The target is a Bola-like protein from saccharomyceta.

Target sequence: MLKYNSVVKQLSKRLYSMSSQEQYIYDKITKQLNPKSLQVADISGGCGSMFSIQVSSEKFKGLSIVKQHKLVNEILKDDIGKWHGLQLKTSSKV

Starting binder sequence: SLADVLIYQFLSLSESDIRQFLKESYGKSEEQWKEFRRKFRRLKASGGSKKDFEELKRVLKRIQ

This is the structural model for those sequences.
Amino acid sequence: MLKYNSVVKQLSKRLYSMSSQEQYIYDKITKQLNPKSLQVADISGGCGSMFSIQVSSEKFKGLSIVKQHKLVNEILKDDIGKWHGLQLKTSSKV
Amino acid sequence: SLADVLIYQFLSLSESDIRQFLKESYGKSEEQWKEFRRKFRRLKASGGSKKDFEELKRVLKRIQ
């Protein structure tokens, strides 16, 4: 008999569902950066106030890490003011 | 807030990258950078205490 324990439930949640806030941010970054890889996660326990974002894109090629971060901040300029934190990792490797 | 987000982003950057971020965005002098760096290091040493976080936010807002 399959018992859903907290580990199985957490893995299923991460694999199959994004919150509406996570999806909104994901789509916004996708539209502007056409990323090779992108992960967006609410790390505030579902409160929508702290996010972890990992993004790789060819559009980062030739940019310092500082400029890559500033580009993401510009894309999210209307959203960041509402948040309490952002863990951001950017890469030009595609 | 933007200040909250920036401090969190800075926690994942090297000090040289933070210095360049502040220089490029806000034109900060060497003296202003040294003051920021001292308080940033204090925040990290305190394990992210609320007092040190709020102090660093005040410094960041004055730079902006």
């Amino acid at each position: 008999m399959l018992k859903y324990n907290s580990v199985v439930k957490q893995l299923s949640k991460r694999l199959y569902s994004m919150s509406s806030q996570e999806q909104y941010i994901y789509d916004k970054i996708t539209k502007q950066l056409n990323p090779k890889s992108l992960q967006v996660a609410d790390i505030s326990g579902g409160c929508g106030s702290m996010f972890s974002i990992q993004v790789s894109s060819e559009k980062f090629k030739g940019l310092s890490i500082v400029k890559q971060h500033k580009l993401v901040n510009e894309i999210l300029k209307d959203d960041i003011g509402k948040w309490h934190g952002l863990q951001l990792k950017t890469s030009s490797k595609v | 807030s933007l200040a909250d987000v920036l401090i969190y982003q800075f926690l994942s950057l090297s000090e040289s990258d933070i210095r360049q971020f502040l220089k490029e965005s806000y034109g900060k002098s060497e003296e202003q950078w040294k003051e920021f760096r001292r308080k940033f290091r204090r925040l990290k040493a305190s394990g992210g205490s609320k007092k040190d976080f709020e102090e660093l936010k005040r410094v960041l807002k004055r730079i902006q």

Every structure and outcome here comes from prediction, and nothing was measured.

Problem 1. Binder Q9, in helix 1, hydrogen-bonds to target N73 and rests against L86 and L88. How does Q9I compare with the starting design, the first parent?

Solution. It underperforms by a wide margin in silico, with no reliable binding pose. Isoleucine cannot form the side-chain hydrogen bond, a likely cause.

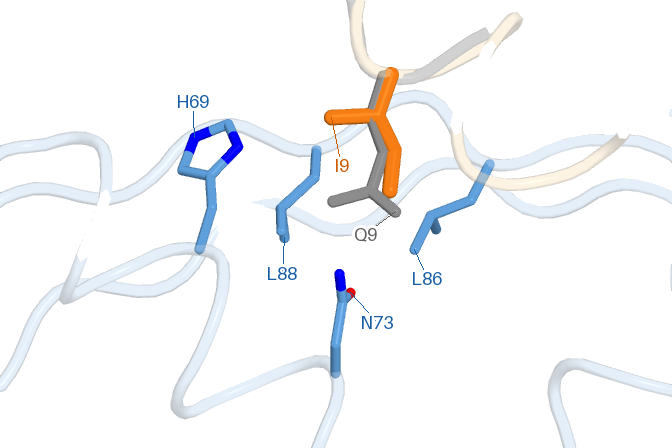
Q9I overlaid on the parent's pose, with the old side chain gray, the new one orange and target H69, N73, L86 and L88 blue. Here and below, any dashes link polar atoms that lie close in one sampled model; some don't hold up in repeat predictions, and the text doesn't count them.

Problem 2. Binder L13, in a loop, lies against target I65 and H69. What does L13Y do?

Solution. The variant falls far below the parent in silico. Tyrosine touches and hydrogen-bonds to H69 but leaves I65, while binder Q9, D17 and S25 lose contacts with target L88, I65 and K70, respectively. The bulky ring may shift the interface.

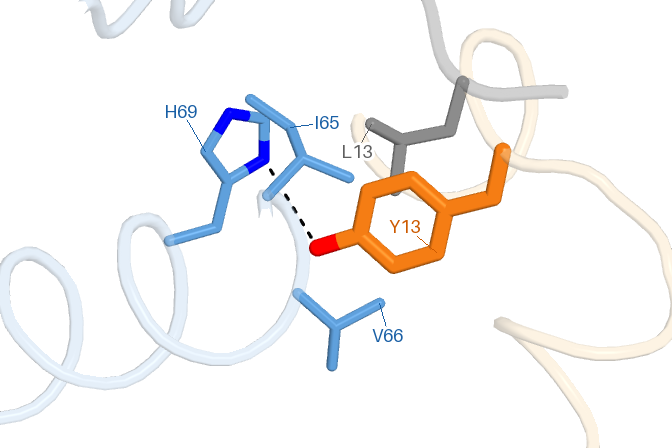
L13Y beside target I65, V66 and H69.

Problem 3. Q9L puts leucine where the binder's glutamine meets target N73, L86 and L88. How does it fare?

Solution. In silico it underperforms badly, and its placement is uncertain. Leucine might seem to suit the two target leucines, but it offers N73 no polar partner.

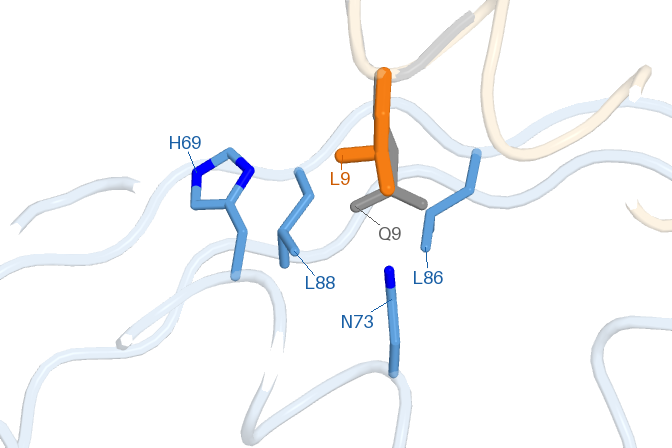
Q9L overlaid on the parent's pose, near target H69, N73, L86 and L88.

Problem 4. What if Q9R replaces that same glutamine, the partner of target N73, with arginine?

Solution. This also greatly underperforms in silico, giving no dependable pose. Arginine can donate hydrogen bonds but is longer and charged, so polarity alone seems insufficient.

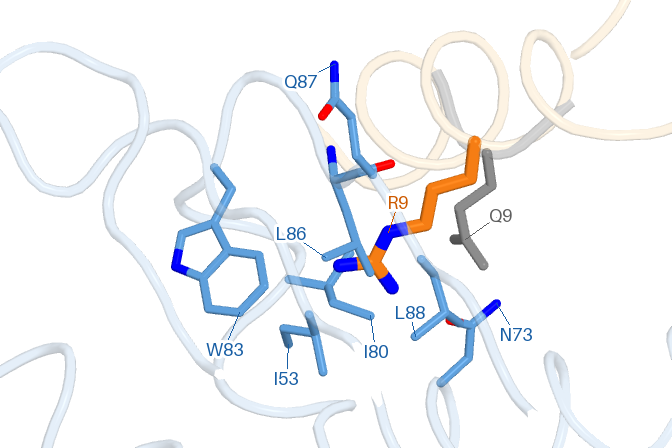
Q9R overlaid on the parent's pose, near target residues including N73, W83, L86 and L88.

Problem 5. Binder F21, in helix 2, leans on V66 and K70 of a target helix. What follows from F21L?

Solution. The parent far outperforms it in silico, and the complex becomes uncertain. Leucine is hydrophobic too, but probably cannot replace the ring's broad, flat surface.

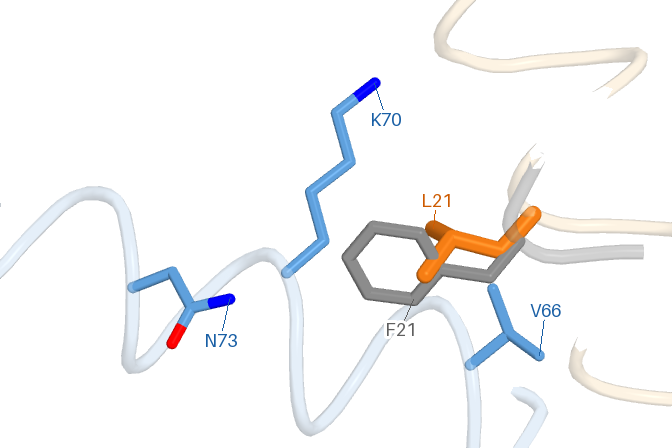
F21L beside target V66, K70 and N73.

Problem 6. Binder V5, in helix 1, nestles among target I80, W83, G85 and L86. How does V5M compare?

Solution. It underperforms heavily in silico and cannot be placed with confidence. Methionine may be too long for this space.

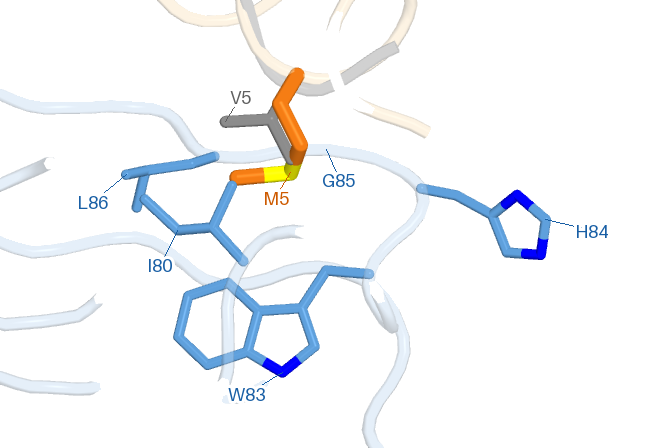
V5M among target I80, W83, H84, G85 and L86.

Problem 7. V5L adds one carbon to the binder side chain facing target I80, W83, G85 and L86. What happens?

Solution. The design drops far behind the parent in silico, without a trustworthy pose. Even a little extra bulk may hold helix 1 away from the target.

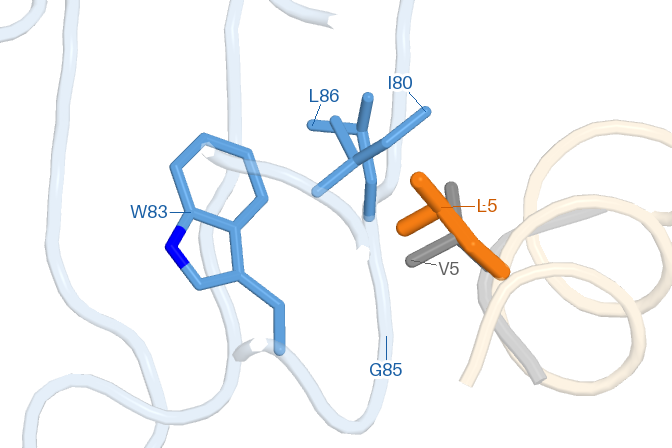
V5L among target I80, W83, G85 and L86.

Problem 8. F21M exchanges the binder ring on target V66 and K70 for a flexible chain. What is the result?

Solution. In silico, the variant strongly underperforms, and no clear binding mode emerges. Together with F21L, this suggests that the site favors an aromatic ring.

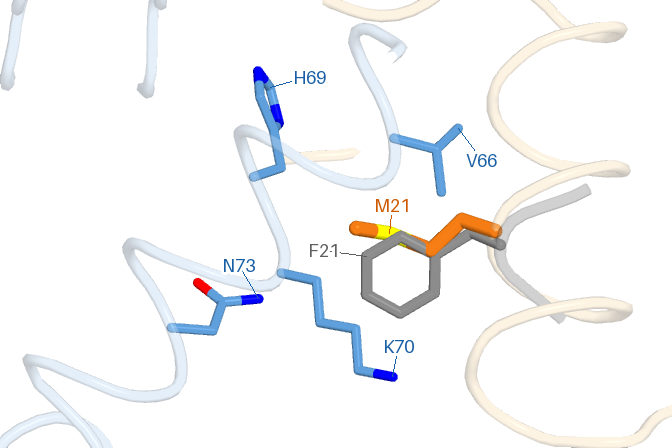
F21M beside target V66, H69, K70 and N73.

Problem 9. How does the binder respond to V5H, which sets histidine in valine's place among target I80, W83, G85 and L86?

Solution. It underperforms severely in silico, leaving its contacts unresolved. A larger, polar ring probably fits poorly in this mostly hydrophobic spot.

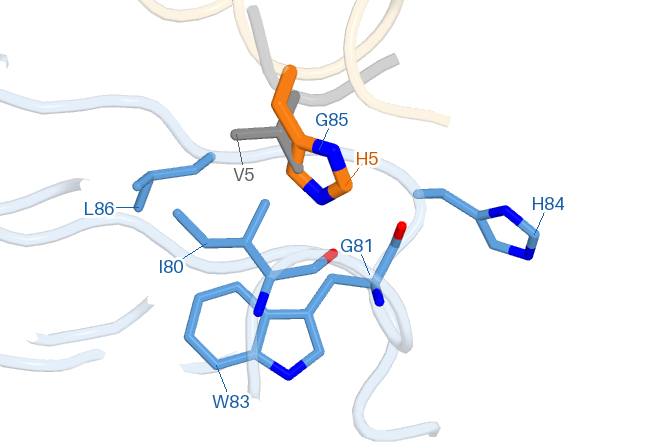
V5H among target I80, G81, W83, H84, G85 and L86.

Problem 10. F21Y adds a hydroxyl to the binder ring that touches target V66 and K70. How does it fare?

Solution. It outperforms the parent by a wide margin in silico and is carried forward. Tyrosine keeps both contacts and adds a hydrogen bond to target N73. The gain likely comes from adding a polar anchor while preserving the ring's fit.

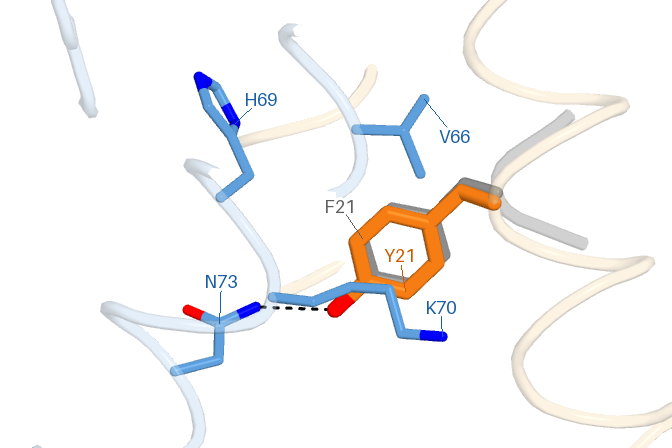
F21Y beside target V66, H69, K70 and N73.

Problem 11. Binder K23, in helix 2, has no consistent contact with the target. What does the charge reversal K23E do?

Solution. It roughly matches the new parent in silico and is not kept. Glutamate makes no lasting contact either, which probably explains the indifference.

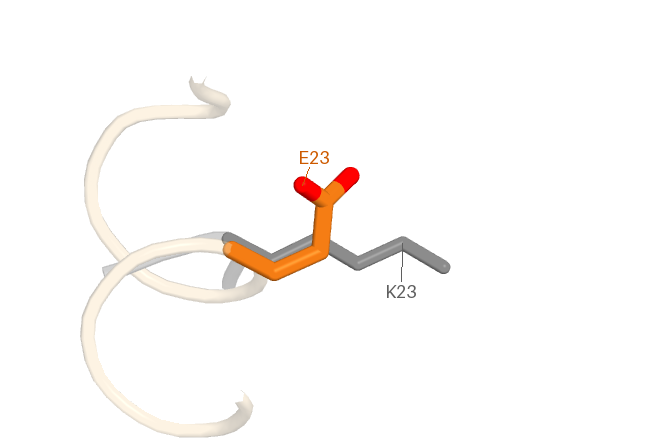
K23E, with no target residue near enough to draw.

Problem 12. Binder L6, in helix 1, only grazes target N73. What follows from L6P?

Solution. The variant underperforms sharply in silico, with no reliable pose. Proline lacks the backbone NH used in helical hydrogen bonds, so it may distort the helix carrying binder V5 and Q9.

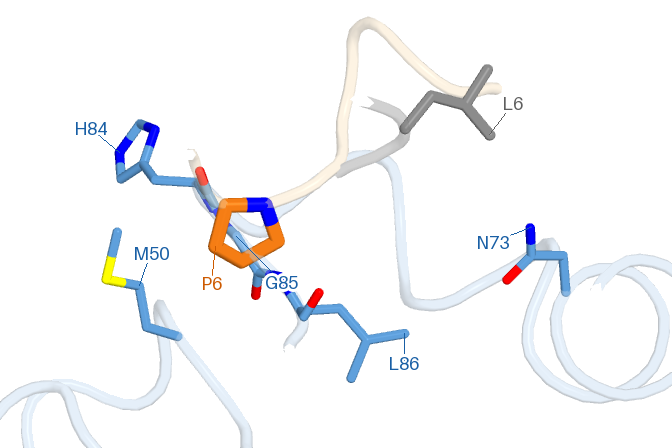
L6P overlaid on the parent's pose, near target M50, N73, H84, G85 and L86.

Problem 13. Binder Y8, in helix 1, lies against target M50 and G85. How does Y8T compare?

Solution. It plainly outperforms in silico, so the parent now carries F21Y+Y8T. Threonine gives up M50, keeps G85 and hydrogen-bonds to the backbone of target L86. Its short reach seems to put a hydroxyl just where the target strand can use it.

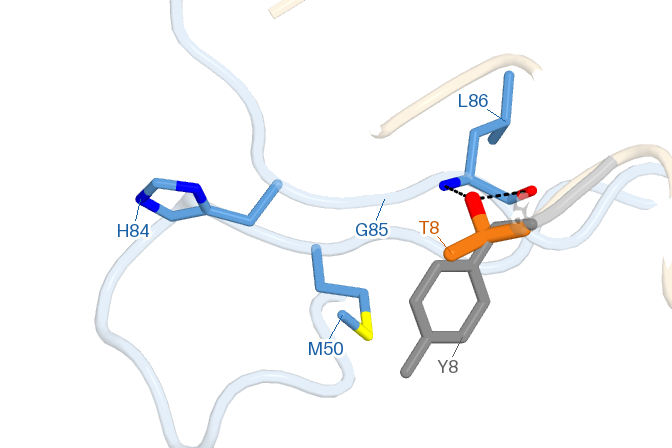
Y8T beside target M50, H84, G85 and L86.

Problem 14. What happens when V5A shortens the binder side chain touching target I80, W83, G85 and L86?

Solution. The two designs are about level in silico, and valine stays. Alanine retains only I80. Elsewhere, binder Y21 gains contact with target H69, and binder S25 loses its hydrogen bond to target K70. The site apparently tolerates less bulk much better than more.

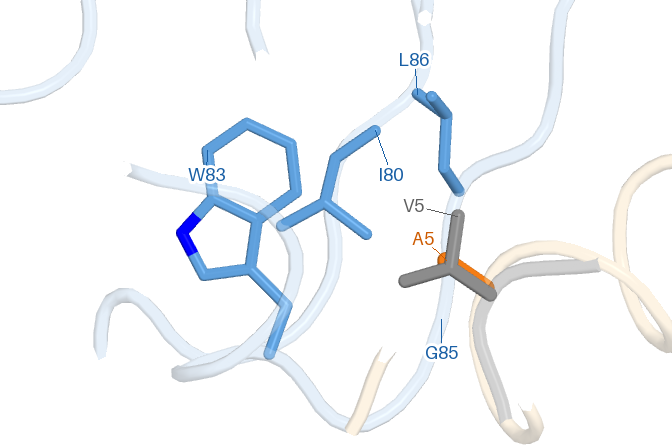
V5A among target I80, W83, G85 and L86.

Problem 15. Binder Q9 still contacts target N73, L86 and L88, and now also shares a backbone-to-backbone hydrogen bond with L86. What does Q9V do?

Solution. In silico it greatly underperforms, and its position on the target is uncertain. As in earlier rounds, losing glutamine's amide is a plausible cause.

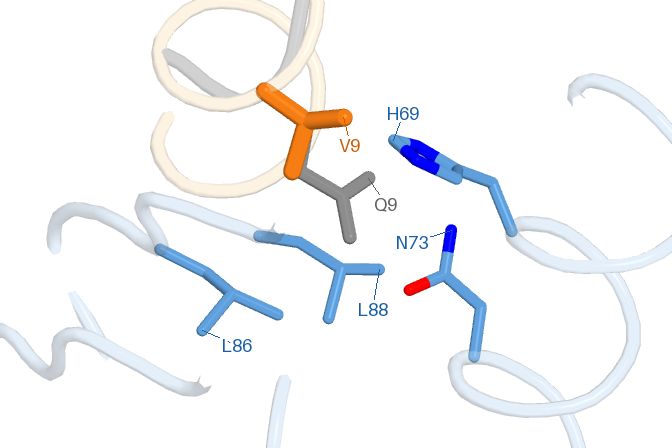
Q9V overlaid on the parent's pose, near target H69, N73, L86 and L88.

Problem 16. In this parent, the binder's loop residue L13 touches only target H69. How does L13H fare?

Solution. The parent far outperforms it in silico. Histidine touches and hydrogen-bonds to H69, and binder D17 gains contact with target V66, but binder S25 loses its bond to target K70. V5A lost that bond harmlessly, so the contacts do not readily explain the drop.

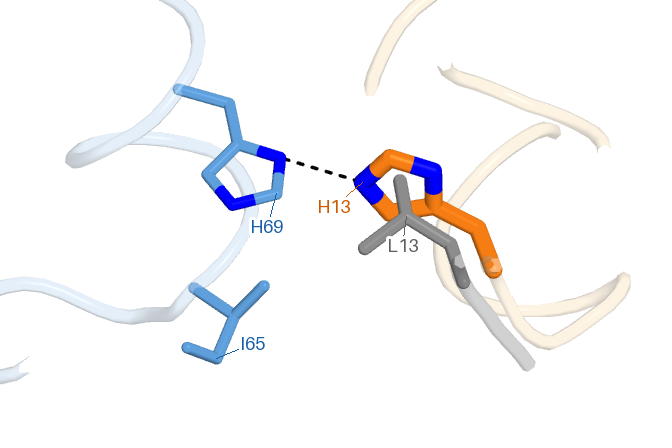
L13H beside target I65 and H69.

Problem 17. Binder D4, in helix 1, rests against H84 in a target loop. What is the effect of D4E?

Solution. It performs about as well as the parent in silico and is not adopted. The longer glutamate keeps the contact and adds a hydrogen bond to H84, perhaps worth little because water competes for both partners.

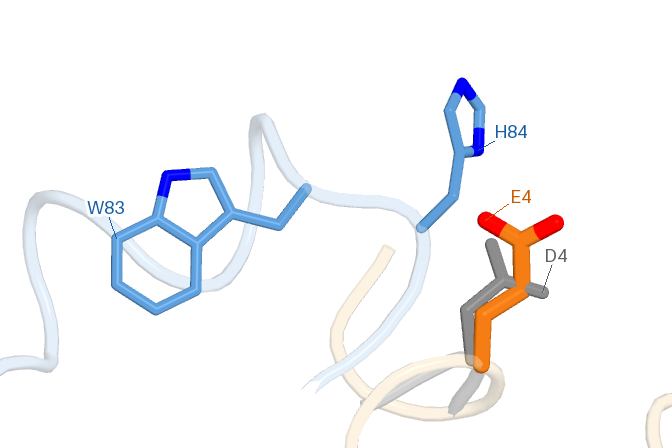
D4E beside target W83 and H84.

The best design overall carries Y8T+F21Y. It far outperforms the start in silico, and its interface is predicted with confidence.

Final binder sequence: SLADVLITQFLSLSESDIRQYLKESYGKSEEQWKEFRRKFRRLKASGGSKKDFEELKRVLKRIQ

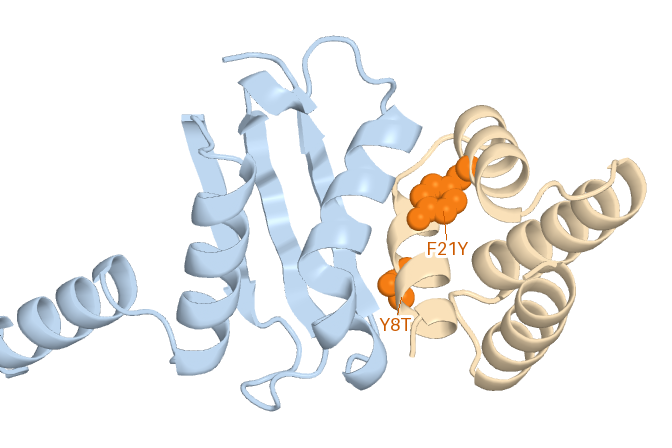
The final complex, with the target pale blue, the binder pale orange and the side chains changed by Y8T+F21Y as orange spheres.

The predictions favor a binder whose helix 1 fits closely against the target strand at G85 to L88. That means a small hydrophobic residue at binder position 5 (valine or alanine), threonine at 8 to reach the backbone of target L86, and glutamine at 9 to bond with target N73. In helix 2 they favor tyrosine at 21, whose ring covers target V66 and K70 while its hydroxyl also reaches N73. At binder position 13, leucine against target H69 is preferred to either polar ring tried.

The predictions argue against enlarging position 5, replacing the glutamine at 9, removing the ring at 21 or putting proline at 6. Positions 4 and 23 accept glutamate with little change. An extra hydrogen bond does not guarantee better predicted binding: those to target N73 and the L86 backbone come with gains, while those to H69 and H84 do not.